Mutating a minibinder against a GFA family protein

The target, a GFA family protein from Pseudomonadota, has the sequence: MLEGGCLCGAVRYAAAAAPRHECFCHCESCRRASGAPFVAWFCVPRAALRFVRGAPARFRSSERAERGFCAACGTTLTFEEDGSQWIDLTAASLDQPALAPPRAHLFVRSRLPWVVPGDGLPEFATWPPRQERIRKARGTLQWAGDLESMRRDR

The starting design, a 63-residue helical minibinder, has the sequence: GDDRQALAQLAYQADWYDLDGEEAVENLRVLAADGDEDAERMYEVVLRNFPDVDALQRFLESQ

Computed backbone of the complex, before any changes:
Amino acid sequence: MLEGGCLCGAVRYAAAAAPRHECFCHCESCRRASGAPFVAWFCVPRAALRFVRGAPARFRSSERAERGFCAACGTTLTFEEDGSQWIDLTAASLDQPALAPPRAHLFVRSRLPWVVPGDGLPEFATWPPRQERIRKARGTLQWAGDLESMRRDR
Amino acid sequence: GDDRQALAQLAYQADWYDLDGEEAVENLRVLAADGDEDAERMYEVVLRNFPDVDALQRFLESQ
């Protein structure tokens, strides 16, 4: 059970799921919304999250997303993309932030030049890349043959 | 070189999209076929660090 909330205690949450996608986001929207040079996030299924005291105020930060915060104290709490099964929470708002250690830096193309992390974590210019046509290759995958077919210079 | 860092990157990508070992390798293969040079390099890292897909799967599960 993950538990957390805002600075003043007006908004409290509990999530009955393990954290996923733990990251530092350097994008401009995260920076401006929080007032921080980057934000540590994790996500849980929306169905696993409950607000046990109060609820965040919401700001539509783009055509596709809302950001939640405490109306009383300003603490940044959530990010929600329309239609997603996932909701993001700020790792620093956890009662035990060590339960959601960041595992990557996202949106490093927007990283402030004086932010120099020393953690050795993977970095992505935006998000991890993926092809939508991923299929399982079980039974047809051959290590050496697949590598040679991928090479451009024969 | 930086095999450890490339493997951490692969593990994060696999977790982000909930990919098993076969899907993670297929993602690299398709990205590389589309010209992604990092995916080509990461595929080579996979081949030299894991004797088969089952070994990769166990690595991903340990992360």

The site includes target loop residues Arg20 to Glu22 and much of the stretch from Gly120 to Gln131, along with Arg103, Ala104, Leu106 and, farther along the chain, Trp143, Leu147 and Met150. Every structure and outcome here is computed, and none has been checked by experiment. Each mutant is compared with the parent, the best design up to that point.

Problem: How does the binder respond to Tyr12Glu with Glu23Trp?

Solution: The predicted effect is negative, and the parent stays. In the first helix, Tyr12 hydrogen-bonds to the backbone of target His21 and nestles among His21, Arg103, Ala104, Phe124 and Pro128. In the second, Glu23 rests against target Lys136. The mutant cannot be placed reliably. Trading a well-surrounded ring for a carboxylate is a plausible cause, though the bulky tryptophan may share the blame.

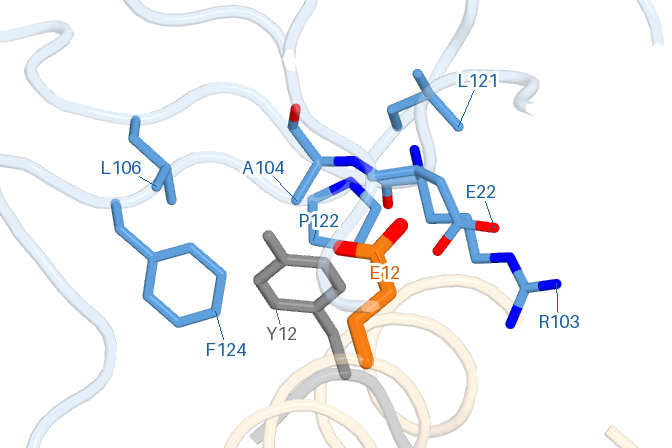
Tyr12Glu is laid onto the parent's pose near target Arg103, Ala104 and Phe124, with the old side chain gray, the new one orange and target residues blue. In every panel, a dashed line is a polar contact in that particular model; a bond that most other predictions lack is treated as absent in the text.

Problem: What follows from Asp52Arg with Val53Leu?

Solution: The pair is predicted to be harmless but brings no gain, so the parent stays. Loop position 52 only grazes target Trp143 with either charge. In the fourth helix, Leu53 keeps valine's contact with Trp143 but not with Leu141, and binder Gln13 loses touch with target Pro129. This edge of the interface seems tolerant.

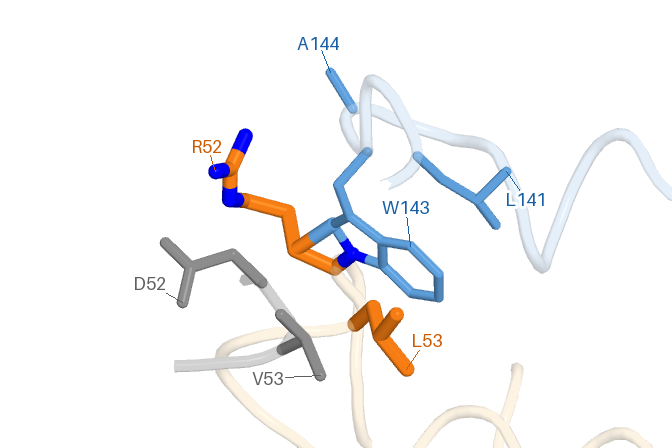
Val53Leu and Asp52Arg are shown with target Leu141, Trp143 and Ala144.

Problem: What does Asn27Tyr do in the second helix?

Solution: This mutant is expected to be a weaker binder and is set aside. Asn27 lies against target Arg130 and Ile134 and hydrogen-bonds to the backbone of Gln131. With tyrosine, no dependable pose emerges. A small amide suits a close approach to backbone, which a large ring probably cannot reproduce.

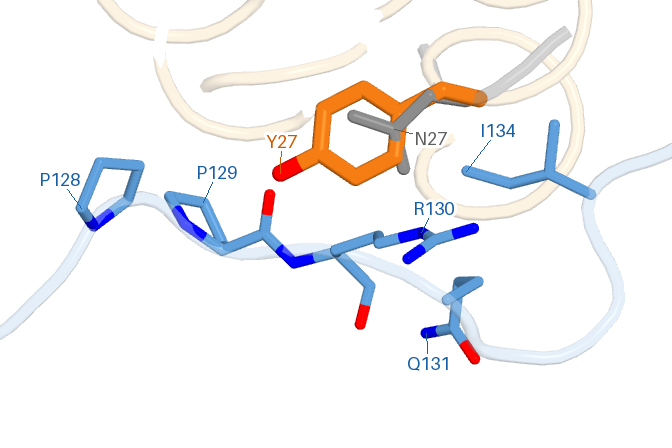
Asn27Tyr is overlaid on the parent's pose beside target Arg130, Gln131 and Ile134.

Problem: How does Asn27Thr fare together with Asp34Glu?

Solution: The pair is predicted to destabilize the complex and is dropped. Both original residues hydrogen-bond to target Gln131, and the mutant's placement is uncertain. Threonine is small, so position 27 may need the reach and geometry of an amide, although the longer acid at 34 could also be responsible.

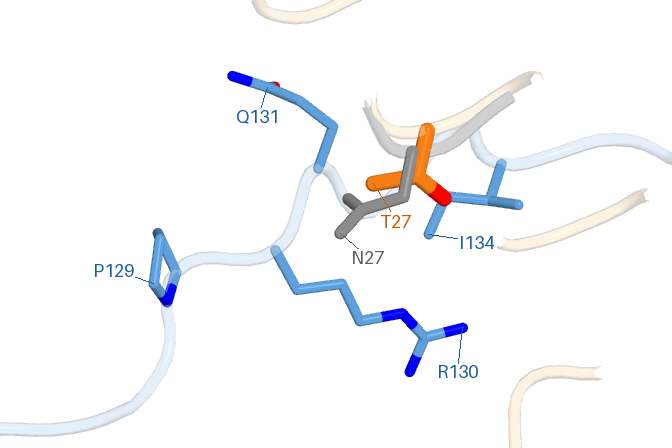
Asn27Thr is overlaid on the parent's pose near target Pro129, Arg130, Gln131 and Ile134.

Problem: What comes of Leu19Arg with Val53Pro?

Solution: The predicted effect is neutral, and the parent is kept. Loop residue Leu19 has no lasting target contact, and arginine merely brushes Arg130 and Gln131. Pro53 still meets target Trp143 but leaves Leu141. Binder Tyr17 gains a hydrogen bond to the Arg130 backbone while Gln13 and Leu31 lose contacts with target prolines, so the changes may cancel.

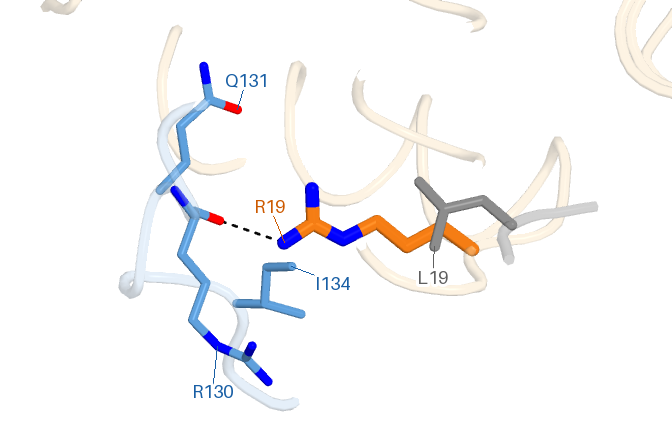
Leu19Arg is shown with target Arg130, Gln131 and Ile134.

Problem: What is the effect of Glu44Lys with Asp52Leu?

Solution: Predicted binding is about the same, so the parent remains. Glu44, in the third helix, skims target Leu147 and Arg151, and Asp52 skims Trp143. Neither replacement keeps a steady contact, suggesting that these glancing encounters contribute little.

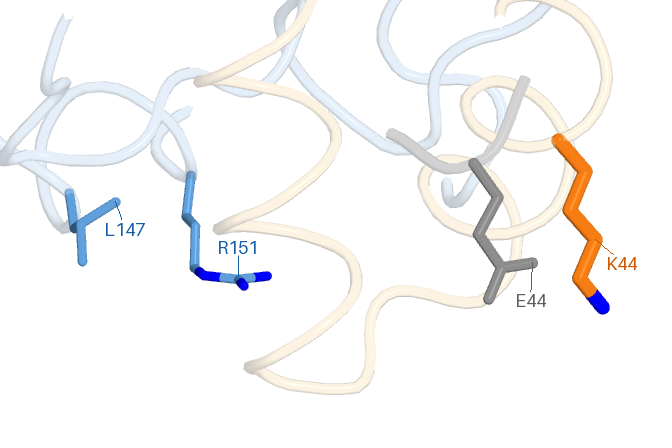
Glu44Lys is shown with target Leu147 and Arg151.

Problem: What happens with Gln13Met and Glu23Gln?

Solution: The predicted effect is strongly positive, and this mutant becomes the parent. The pose shifts, with Met13 lying against target Trp127 where glutamine met Pro128 and Pro129. Gln23 stays beside target Lys136 and adds a hydrogen bond to its backbone. Binder Gln9 and Tyr17 gain bonds to the backbones of Glu123 and Pro129, while Asp15 loses its salt bridge to Arg20. Methionine plausibly suits this ring-rich surface, and glutamine can donate a hydrogen bond where glutamate cannot, but neither mutation can be credited alone.

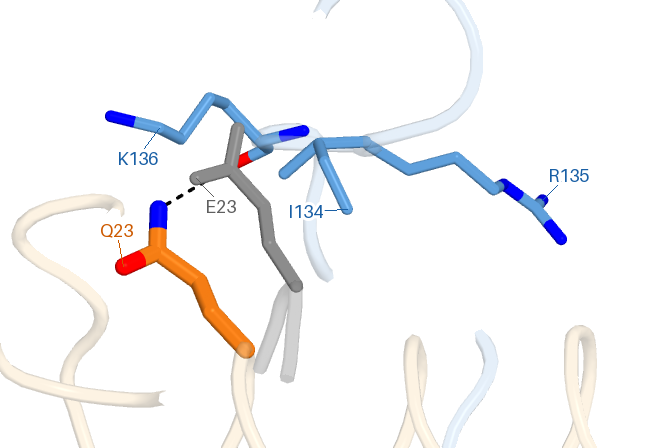
Glu23Gln is shown with target Ile134, Arg135 and Lys136.

Problem: What does Glu22Asn do in the second helix?

Solution: It is predicted to be harmless, with no advantage, and is not adopted. Glu22 hardly reaches target Arg138 and Gly139, and the shorter asparagine makes no steady contact. Binder Leu56 also parts from target Trp143. Both contacts appear dispensable.

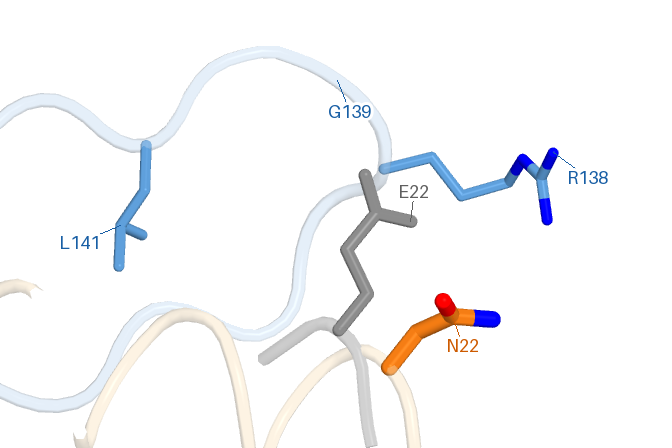
Glu22Asn is shown with target Arg138, Gly139 and Leu141.

Problem: How does the complex respond to Gln9Asn with Arg29Trp?

Solution: A much weaker binder is expected, so the parent stands. Asn9, in the first helix, still touches target Pro122 and Phe124 but lacks glutamine's hydrogen bond to the Glu123 backbone, perhaps because it is too short. Arg29, in the second helix, forms a salt bridge with target Asp146 despite the nearby positive charge of Arg135, whereas tryptophan finds no steady partner. The pose shifts too, and either polar loss could matter.

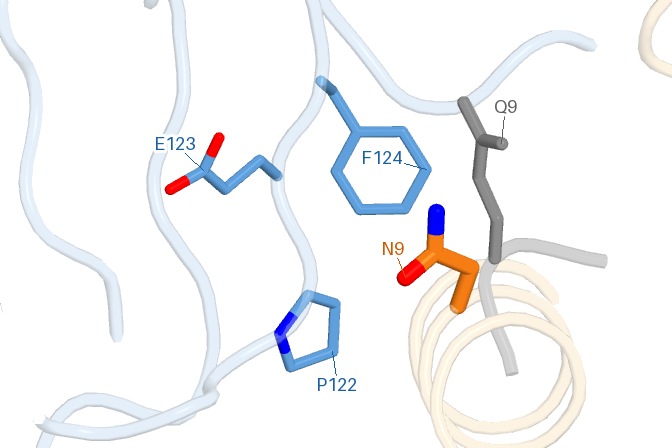
Gln9Asn is shown with target Pro122, Glu123 and Phe124.

Problem: What does Leu31Ala do in the second helix?

Solution: It is predicted to be helpful and is carried forward. Leu31 leans on target Trp127 and Pro129, whereas alanine only grazes Pro129 and Gln131. The binder shifts: Met13 and Tyr17 leave Trp127, Met13 settles on Pro128 and Pro129, and Tyr12 regains Pro128. Removing bulk may let the first helix sit better against the prolines.

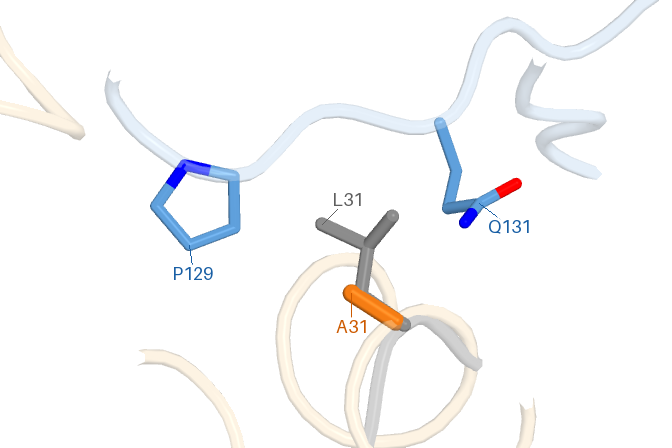
Leu31Ala is shown near target Pro129 and Gln131, with the old binder laid onto the new pose.

Problem: What follows from Tyr12Asn with Tyr17Glu?

Solution: The predicted effect is strongly negative, and the parent stays. Tyr12 now hydrogen-bonds to the backbone of target Glu22 amid Arg103, Ala104, Phe124 and Pro128. Tyr17 bonds to the Pro128 backbone and covers Pro128 to Arg130. Without these rings, the model finds no trustworthy pose. Smaller polar residues probably cannot replace tyrosine's mix of broad surface and hydroxyl group, though the individual costs are unknown.

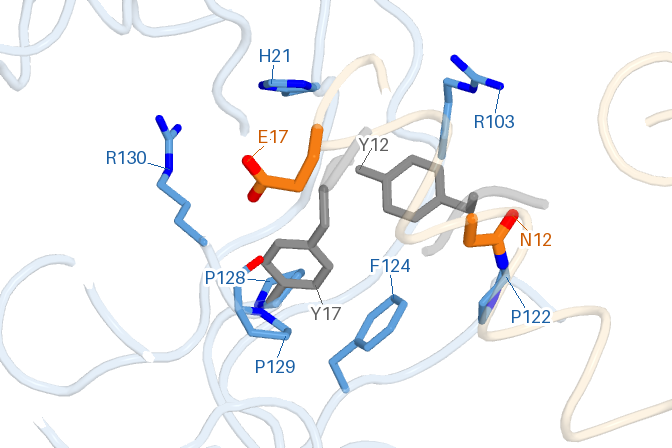
Tyr12Asn and Tyr17Glu are shown with target Arg103, Phe124, Pro128, Pro129 and Arg130.

Problem: How do Asp15Asn and Asp18Ile fare?

Solution: They are predicted to be harmful and are left behind. Asp15, in the first helix, forms a salt bridge with target Arg103, as loop residue Asp18 does with Arg20. Asn15 retains the backbone hydrogen bond to Arg20, and Ile18 rests against that arginine, but the charge pairing is gone. Binder Met42 also leaves target Phe124. This basic patch seems to favor acidic partners.

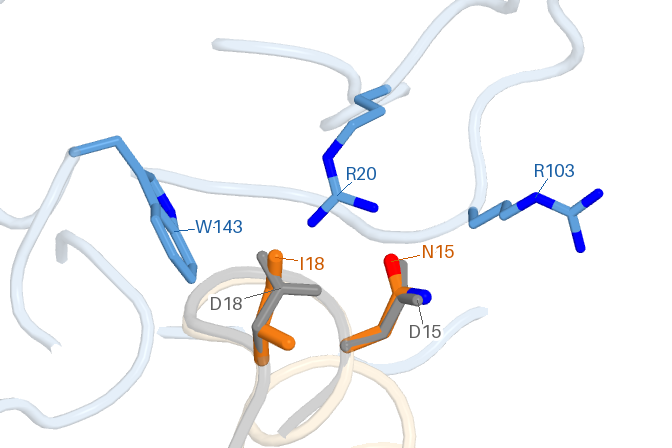
Asp15Asn and Asp18Ile are shown with target Arg20, Arg103 and Trp143.

Problem: What comes of Val30Met with Met42Leu?

Solution: This mutant is expected to bind more weakly, so the parent remains. In the second helix, Met30 adds target Ile134 to valine's contact with Gln131. In the third, Met42 lies against target Phe124 and Pro129, but leucine scarcely reaches Pro129. Binder Asn27, Asp34 and Asp36 lose contacts too. Reduced reach at 42 or extra bulk at 30 could disturb the fit.

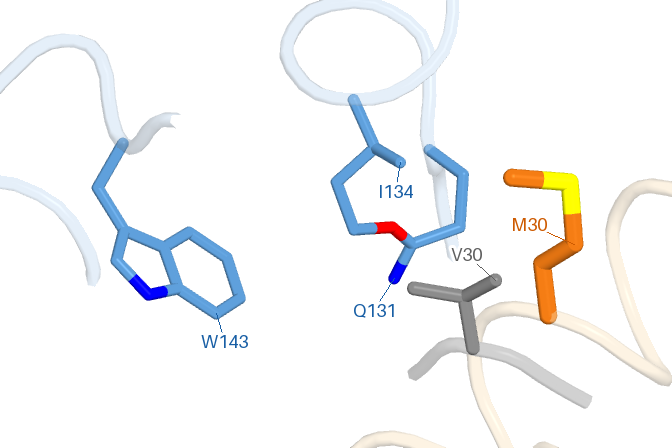
Val30Met is shown with target Gln131, Ile134 and Trp143.

Problem: What happens with Trp16Thr and Asp36Ile?

Solution: They are predicted to destabilize the complex severely and are not kept. Trp16, in the first helix, spans target His21, Leu106 and Pro128, and threonine retains only His21, its backbone hydrogen bond moving to Arg20. Loop position 36 swaps target Pro129 for Trp127. The pose shifts, and Tyr12 loses its bond to Glu22. Losing the large indole is a likely cause, though Ile36 may contribute.

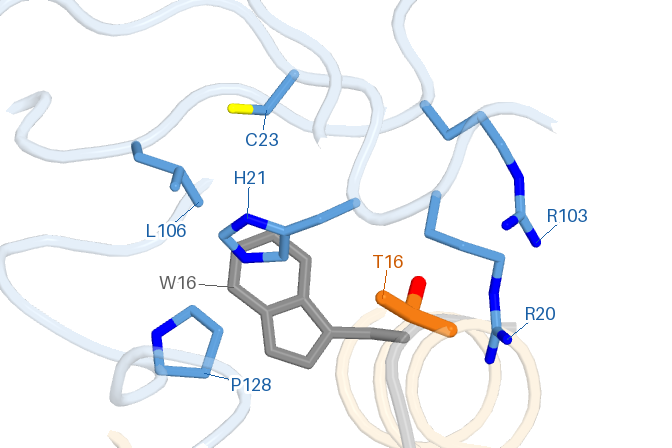
Trp16Thr is shown with target Arg20, His21, Leu106 and Pro128.

Problem: What does Trp16Glu do alone?

Solution: Its predicted effect is strongly negative, and the parent stays. Tryptophan's contacts with target His21, Leu106 and Pro128 give way to a complex that cannot be modelled with confidence. This result belongs to position 16 alone and, like the threonine mutant, suggests that this largely nonpolar patch needs a broad hydrophobic side chain.

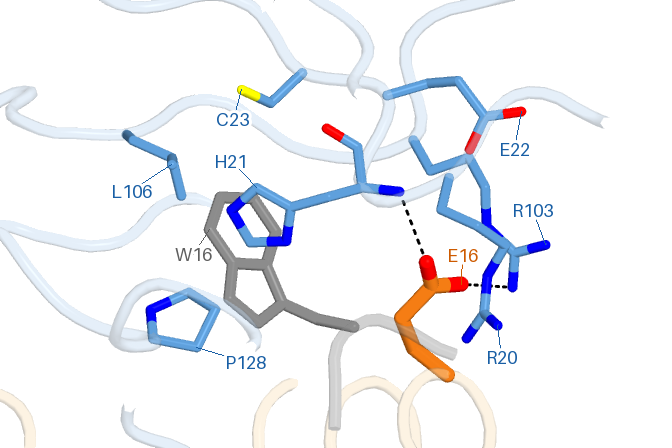
Trp16Glu is shown with target His21, Leu106 and Pro128.

Problem: What is the effect of Asp38His in the third helix?

Solution: It is predicted to be very harmful and is discarded. Asp38 sits against target Phe124 and hydrogen-bonds to the backbone of Ala125, while histidine holds no steady contact. The binder shifts, separating Met13 from target Pro128 and Asn27 from Pro129 and Arg130. A compact carboxylate is a good acceptor for a backbone NH and may fix the binder's alignment here.

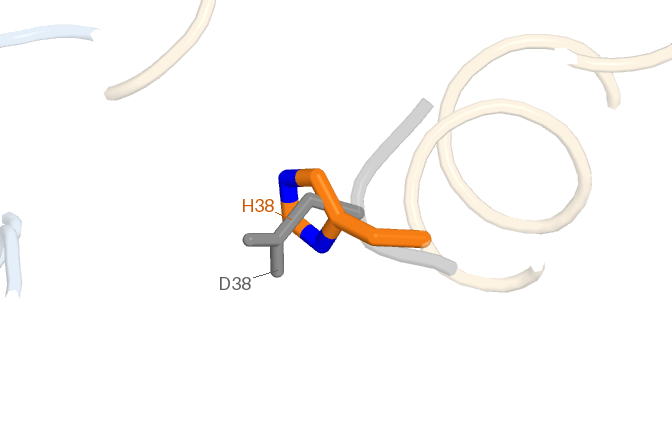
Asp38His is shown with the old binder laid onto the new pose and no target residue close enough to be drawn.

Problem: How does Asp34Val fare with Asn49Leu?

Solution: The pair is predicted to stabilize the complex, making this the new parent. Asp34, in the second helix, rests against target Leu147, while valine lightly touches Leu147 and Met150. Position 49, in the third helix, has no steady target contact either way, and binder Met42 leaves target Phe124. The contacts do not explain the gain. Removing a charge beside nonpolar residues might help, as might leucine's preference for helices.

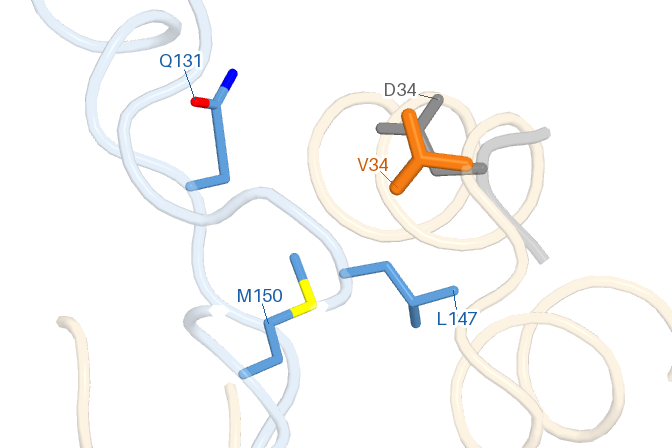
Asp34Val is shown with target Gln131, Leu147 and Met150.

Problem: What follows from Gln5Ala with Glu26Gln?

Solution: The predicted effect is negligible, and the parent is retained. In the first helix, Ala5 gives up glutamine's contact with target Pro122. In the second, Gln26 meets target Ile134, whereas glutamate only brushed Trp143. Binder Trp16 also gains contact with Trp127. These changes may be minor or may offset each other.

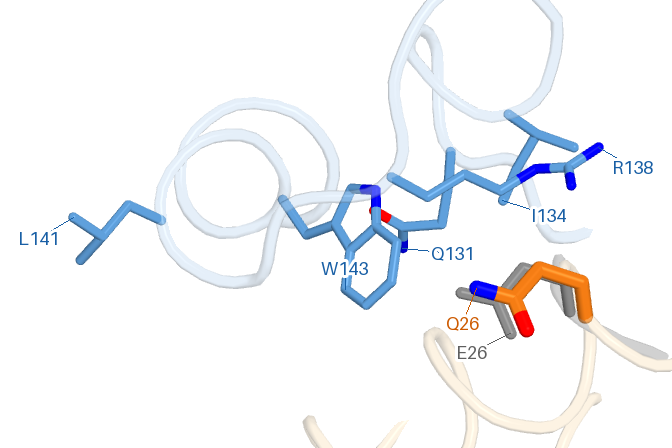
Glu26Gln is shown with target Gln131, Ile134 and Trp143.

The best design carries Gln13Met, Glu23Gln, Leu31Ala, Asp34Val and Asn49Leu. It has a confidently modelled interface and is expected to be a much stronger binder than the starting design. Its sequence is: GDDRQALAQLAYMADWYDLDGEQAVENLRVAAAVGDEDAERMYEVVLRLFPDVDALQRFLESQ

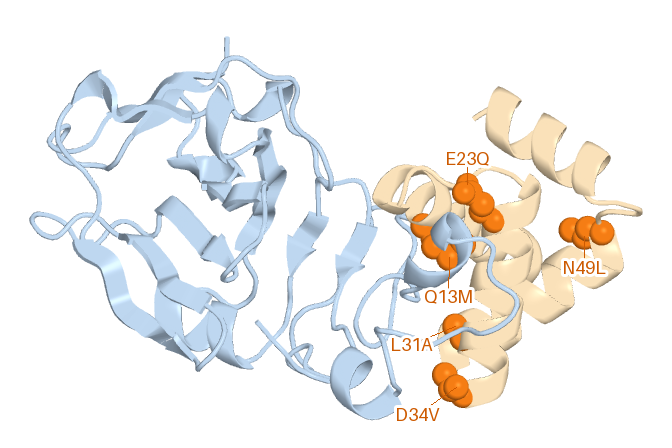
The whole final complex has the target in pale blue and the binder in pale orange, with side chains that differ from the start as orange spheres.

For this target, the predictions favor a first helix rich in large rings: tryptophan at binder position 16 against target His21, Leu106 and Pro128, and tyrosines at 12 and 17 that cover surface while bonding to backbone. Methionine at 13 fits over target Pro128 and Pro129, though it was only tested alongside Gln23. Around this core, the predictions favor polar side chains that reach the target's backbone, namely Gln9, Asn27 and Asp38, and acids at 15 and 18 facing target Arg103 and Arg20.

They also favor a small residue at binder position 31 and, less certainly, valine at 30 and 34 and methionine at 42. Positions 19, 22, 44, 52 and 53 tolerate the changes tried. The changes to avoid are replacing the core rings with small or charged residues, neutralizing the acids that face the arginines, and putting bulky rings at 27 or 38, where compact side chains meet the target's backbone.